# Shaping an antibody for the NrdR ATP-cone domain

One target arginine sits amid two glutamates, two leucines and a lysine of the starting antibody Fv. It projects from a helix in the ATP-cone domain of the transcriptional repressor NrdR from Anaeromyxobacter sp. Every structure and binding effect here is computed rather than measured.

Target sequence: PQVVKKDGRREAFDRAKIVEGVATACQKRPVSTEQVEALVSAVERQVQELGEREIRTTVIGEAVMQRLRTLDEVAYVRFASVYRAFRDVGE

Starting design: VH: QVQLVQSGAEVKKPGASVKVSCKGSGYTFQYYPIHWVRQAPGQRLEWIGEIIPEYDKAKYNQKFKGRVTLTVDISASTAYMELSSLRSEDTAVYYCARELFLLELDIWGQGTLVTVSS VL: DVVMTQSPLSLPVTPGEPASISCRSSQSLDSSKAGSFLNWYLQKPGQSPQLLIYGISNRASGVPDRFSGSGSGTDFTLKISRVEAEDVGVYYCMQSSLKTSTFGQGTKVEIK

Antibody residues are marked VH or VL and numbered sequentially along each chain; unmarked residues belong to the target. Each round modifies the incumbent, the best design so far, and is compared with it.

## Round 1

What follows from VH Q30K, VH Y31D and VL K99R? Only the tyrosine has steady contacts, hydrogen-bonding to R45 and resting against R45 and E49.

Prediction: The calculation favors this set, which becomes the incumbent. VH D31 forms a salt bridge with R45 and a backbone hydrogen bond to R67, while VL R99 grazes E73. These gains may outweigh repulsion between VH K30 and R45.

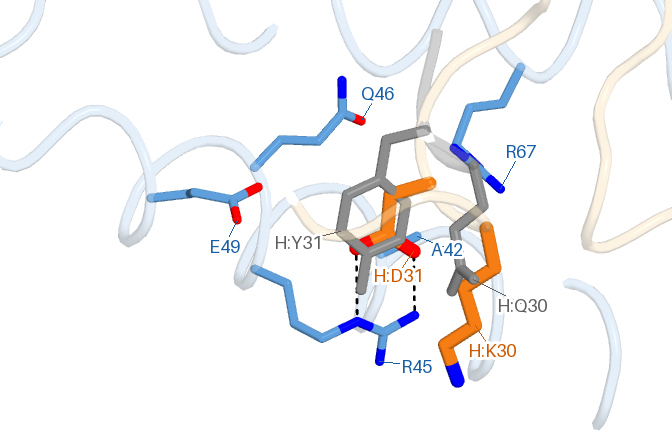
VH Y31D and VH Q30K near R45, E49 and R67, with old side chains gray, new ones orange and target residues blue. The close-ups each come from a single predicted structure, whose polar contacts are dashed; the description keeps to bonds found in a majority of the models.

## Round 2

VH P33 rests on Q66, and VL F37 brushes Y76 and R84. How do VH P33Q and VL F37Y fare?

Prediction: The predicted effect is negative. VH Q33 hydrogen-bonds to Q66 and T70, but VL Y37 finds no steady partner, and bonds to E49 and L71 disappear elsewhere. Proline's rigidity may matter more than extra polar contacts.

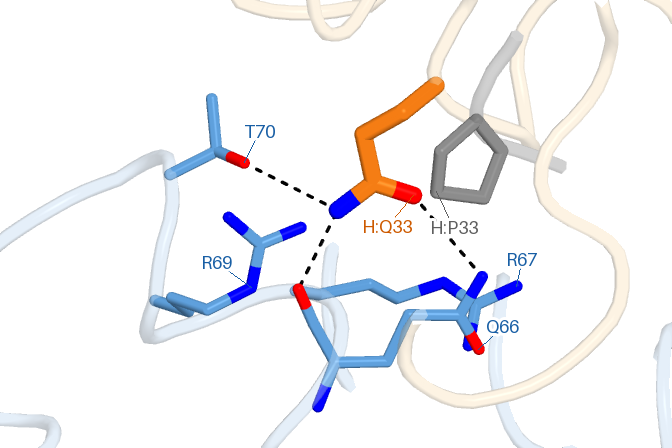
VH P33Q beside Q66 and T70.

## Round 3

VH L103 lies against R69, and VH E104 sits near the similarly charged E62. What do VH L103I and VH E104S do?

Prediction: The pair is predicted to be advantageous and is carried forward. VH I103 still meets R69, while VH S104 has no steady contact. Relief of repulsion between the two acids is the likeliest explanation, though neither replacement is tested alone.

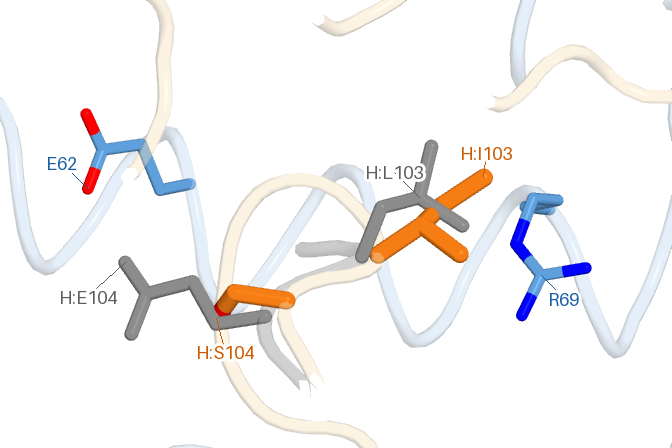
VH L103I and VH E104S with E62 and R69.

## Round 4

What about VH K30D, VH I52N and VH L100S? The lysine neighbors R45, the isoleucine touches T70, and the leucine's backbone hydrogen-bonds to Q66.

Prediction: The calculation strongly disfavors them. No reliable bound arrangement emerges, so contacts cannot explain the result.

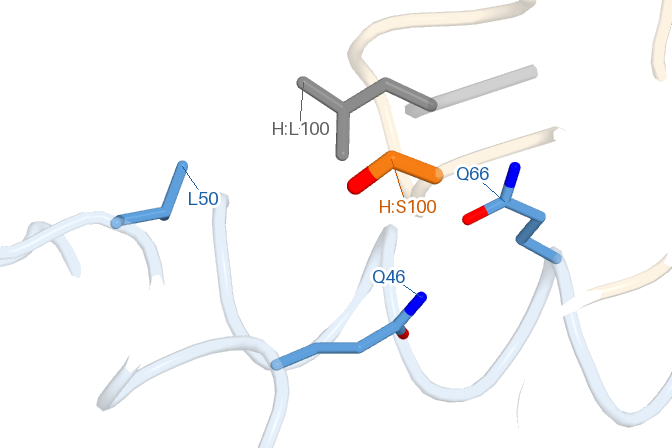
VH L100S with Q46, L50 and Q66.

## Round 5

VH E99 bonds to Q66 and R69, while VL K33 and VL A34 together engage Y76, V77 and R84. What happens with VH E99D, VL K33N and VL A34G?

Prediction: The predicted effect is strongly negative. Both new VL residues bond to Y76 through their backbones, but VH D99 has no steady contact, the antibody shifts, and VH E50 loses R69. Aspartate keeps the charge yet may be too short.

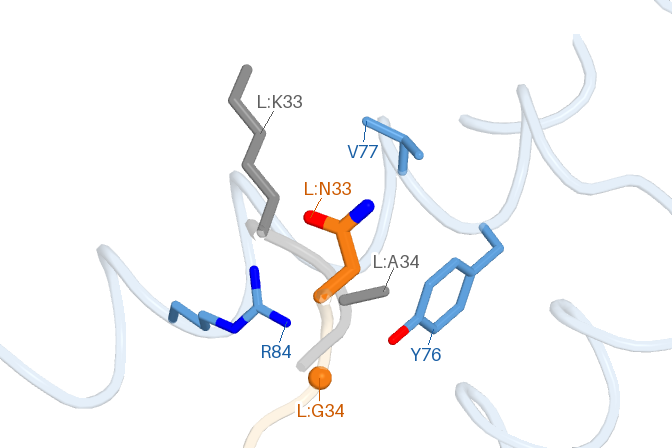
VL A34G and VL K33N near Y76, V77 and R84, with the old binder overlaid on the new pose.

## Round 6

How do VL A34G, VL G35Y and VL L98I compare? The alanine's backbone bonds to Y76 and R84, the glycine skims R84, and the leucine contacts R69 and Y76.

Prediction: This variant is disfavored by the calculation. VL Y35 covers V77, A80, S81 and R84, and VL I98 adds E73, but VL G34 disengages. The added packing may cost contacts elsewhere, including VH F101 against L50.

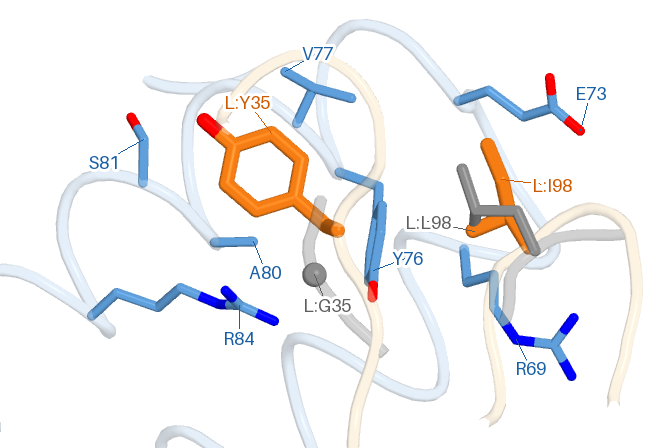
VL L98I and VL G35Y among R69, Y76, A80 and R84.

## Round 7

VH L102 leans on E62, which VL Y54 grazes, and VL K33 contacts V77 and R84. What comes of VH L102K, VL K33L and VL Y54K?

Prediction: They are predicted to be damaging. VH K102 pairs with E62, VL L33 reaches E62, M65, Y76 and Y83, and VL K54 lacks a partner. Losing backbone bonds from VH L100 to Q66 and VL A34 to Y76 may outweigh the new salt bridge.

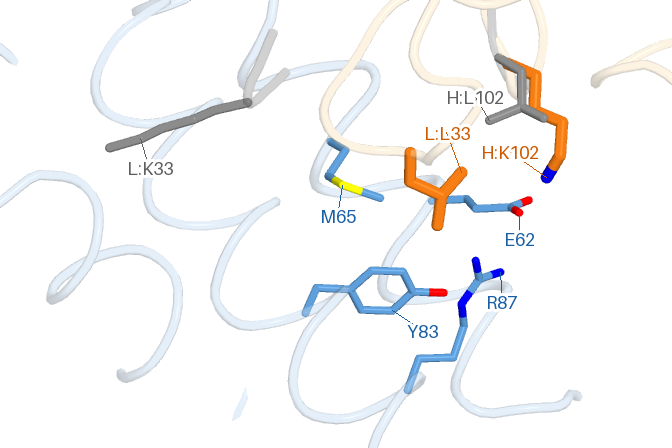
VL K33L and VH L102K near E62, M65 and Y83, with the binders overlaid.

## Round 8

In the incumbent, VH I103 touches R69, VL K33 meets V77 and R84, and VL R99 forms a salt bridge with E73. What of VH I103K, VL K33N and VL R99G?

Prediction: A large negative effect is predicted. VL N33 retains R84, but VH K103 and VL G99 make only glancing contacts. The antibody moves and loses salt bridges to R69 and E73, perhaps partly because lysine brings positive charge toward R69.

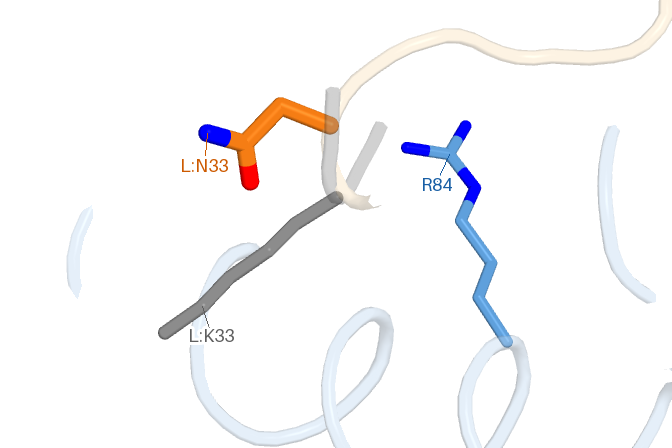
VL K33N beside R84, with the binders overlaid.

## Round 9

What results from VH D31E, VH E99T and VH L102N? The aspartate bonds to R45 and R67, the glutamate to Q66 and R69, and the leucine touches E62.

Prediction: The trio is predicted to be severely damaging. VH E31 keeps R45 and adds A42, while VH N102 hardly reaches E62. VH T99 preserves the backbone bond to Q66 but cannot form a salt bridge with R69, plausibly the main cost.

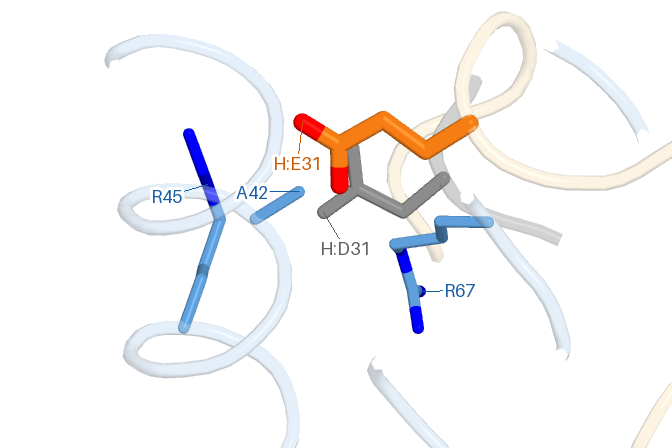
VH D31E with A42, R45 and R67.

## Round 10

VH E99 holds Q66 and R69, and VL K33 and VL A34 span Y76, V77 and R84. How do VH E99L, VL K33N and VL A34G perform?

Prediction: They are heavily disfavored by the calculation. VL N33 contacts V77 and S81, and VL G34 bonds to Y76, but VH L99 merely brushes Q66 and R69. Losing glutamate's polar contacts again seems a likely cause.

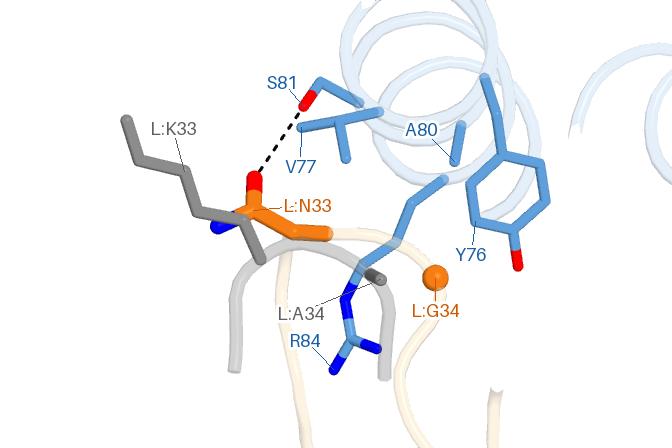
VL K33N and VL A34G near Y76, V77 and S81.

## Round 11

VH E50 forms a salt bridge with R69, and VL L98 nestles against R69 and Y76. What do VH E50Q and VL L98F bring?

Prediction: The predicted effect is sharply negative. The antibody repositions, with VH Q50 hydrogen-bonding to T70 and VL F98 scarcely meeting R69. Lost charge, added bulk or both may disrupt the fit around this arginine.

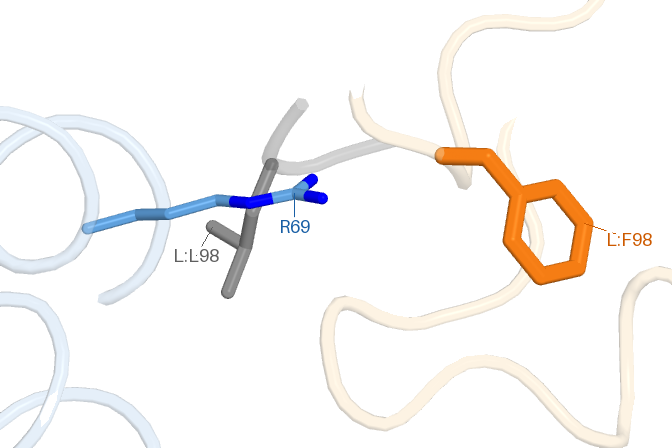
VL L98F beside R69, with the binders overlaid.

## Round 12

What changes with VH K30D, VH K57S and VH L102H? The old residues respectively neighbor R45, graze T70 and rest on E62.

Prediction: The calculation disfavors the combination. VH H102 hydrogen-bonds to E62, while the other two have no steady contacts. Hydrogen bonds lost at E49, Q66 and R67 may outweigh any relief of repulsion near R45.

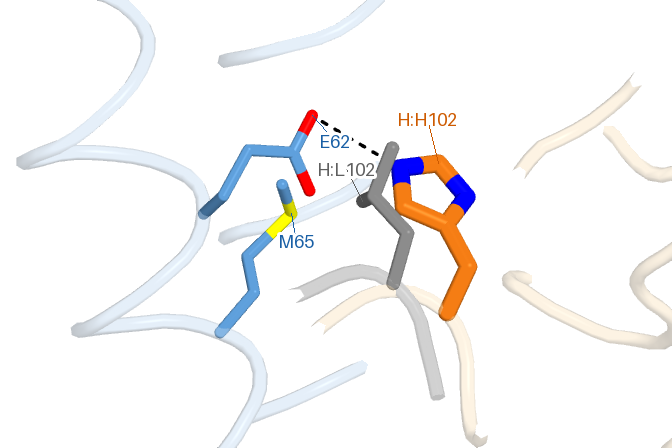
VH L102H with E62 and M65.

## Round 13

VH L102 contacts E62, and VL R99 pairs with E73. Where do VH L102Y and VL R99Y lead?

Prediction: These replacements are predicted to be damaging. VH Y102 adds a hydrogen bond to E62, but VL Y99 only skims E73. The missing salt bridge and a lost bond from VH L100 to Q66 could both contribute.

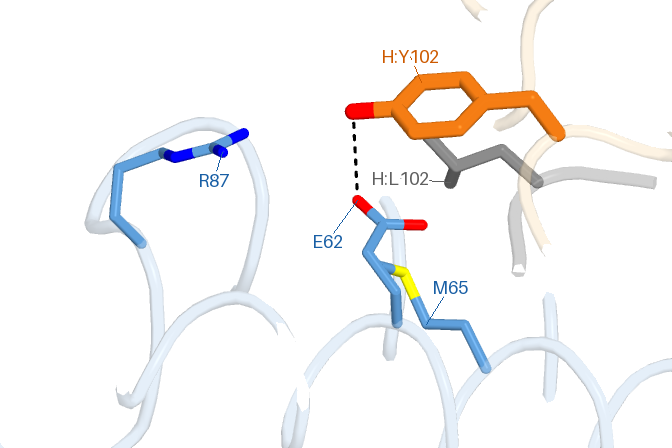
VH L102Y near E62, M65 and R87.

## Round 14

VH I52 touches T70, while VL A34 lies against Y76 and bonds to Y76 and R84. What is the effect of VH I52F and VL A34G?

Prediction: The predicted effect is positive, and both join the incumbent. VH F52 spreads across Q66, R67 and T70, and VL G34 keeps the backbone bond to Y76. Broader aromatic packing may explain the gain, although the two contributions are not separated.

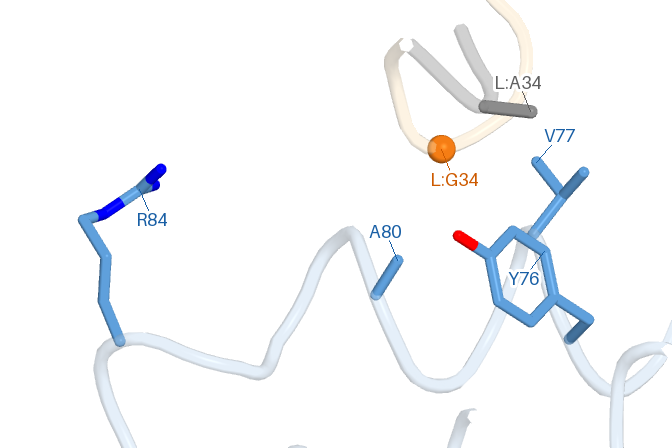
VL A34G with Y76, V77, A80 and R84.

## Round 15

How about VH Y32E, VH Y55W and VL L98W? VH Y32 contacts Q46 and E49; VH Y55 covers R67, T70 and L71; VL L98 meets R69 and Y76.

Prediction: The calculation disfavors them by a wide margin. VH E32 pairs with R67 and both tryptophans pack broadly, but the antibody shifts and VH T28 loses its bonds to E49. The larger rings or the new acid near E49 may force this rearrangement.

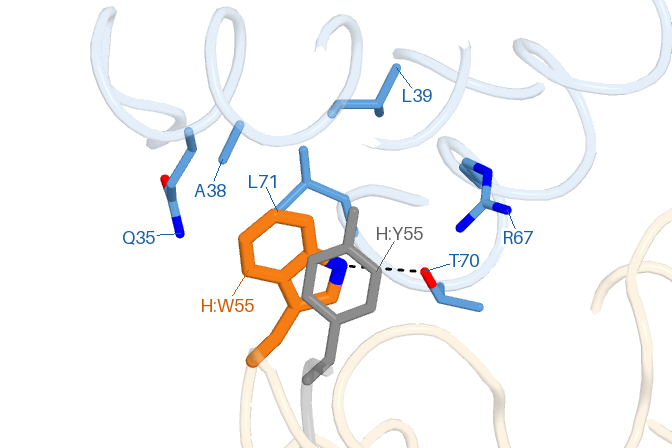
VH Y55W among Q35, R67, T70 and L71.

## Which design ranks highest?

The round 14 design leads and is strongly favored over the start by the calculation. It carries Q30K, Y31D, I52F, L103I and E104S in VH, and A34G and K99R in VL.

Final design: VH: QVQLVQSGAEVKKPGASVKVSCKGSGYTFKDYPIHWVRQAPGQRLEWIGEIFPEYDKAKYNQKFKGRVTLTVDISASTAYMELSSLRSEDTAVYYCARELFLISLDIWGQGTLVTVSS VL: DVVMTQSPLSLPVTPGEPASISCRSSQSLDSSKGGSFLNWYLQKPGQSPQLLIYGISNRASGVPDRFSGSGSGTDFTLKISRVEAEDVGVYYCMQSSLRTSTFGQGTKVEIK

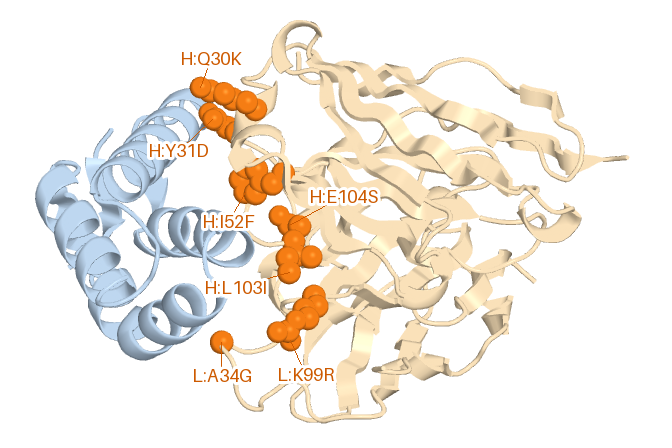
The final complex, with the target pale blue, the binder pale orange and side chains differing from the start as orange spheres.

## What does this target want from a binder?

Because replacements come in groups, preferences at single positions are inferences. The predictions favor surrounding R69 with glutamates at VH 50 and VH 99 and aliphatic side chains at VH 103 and VL 98. Every variant that replaces either glutamate ranks far lower.

They also favor aspartate at VH 31 for R45 and R67, arginine at VL 99 for E73, and aromatic packing from VH F52 and VH Y55 around R67 and T70. VH F101 covers the hydrophobic L50, V59 and A63, while the backbones of VH L100 and VL G34 bond to Q66 and Y76, respectively.

The predictions argue against an acid at VH 104 near E62, lysine at VH 103 near R69, and large rings at VL 98. New polar bonds from VH 102 to E62 bring no predicted net gain in these combinations, each of which loses the backbone bond from VH L100 to Q66.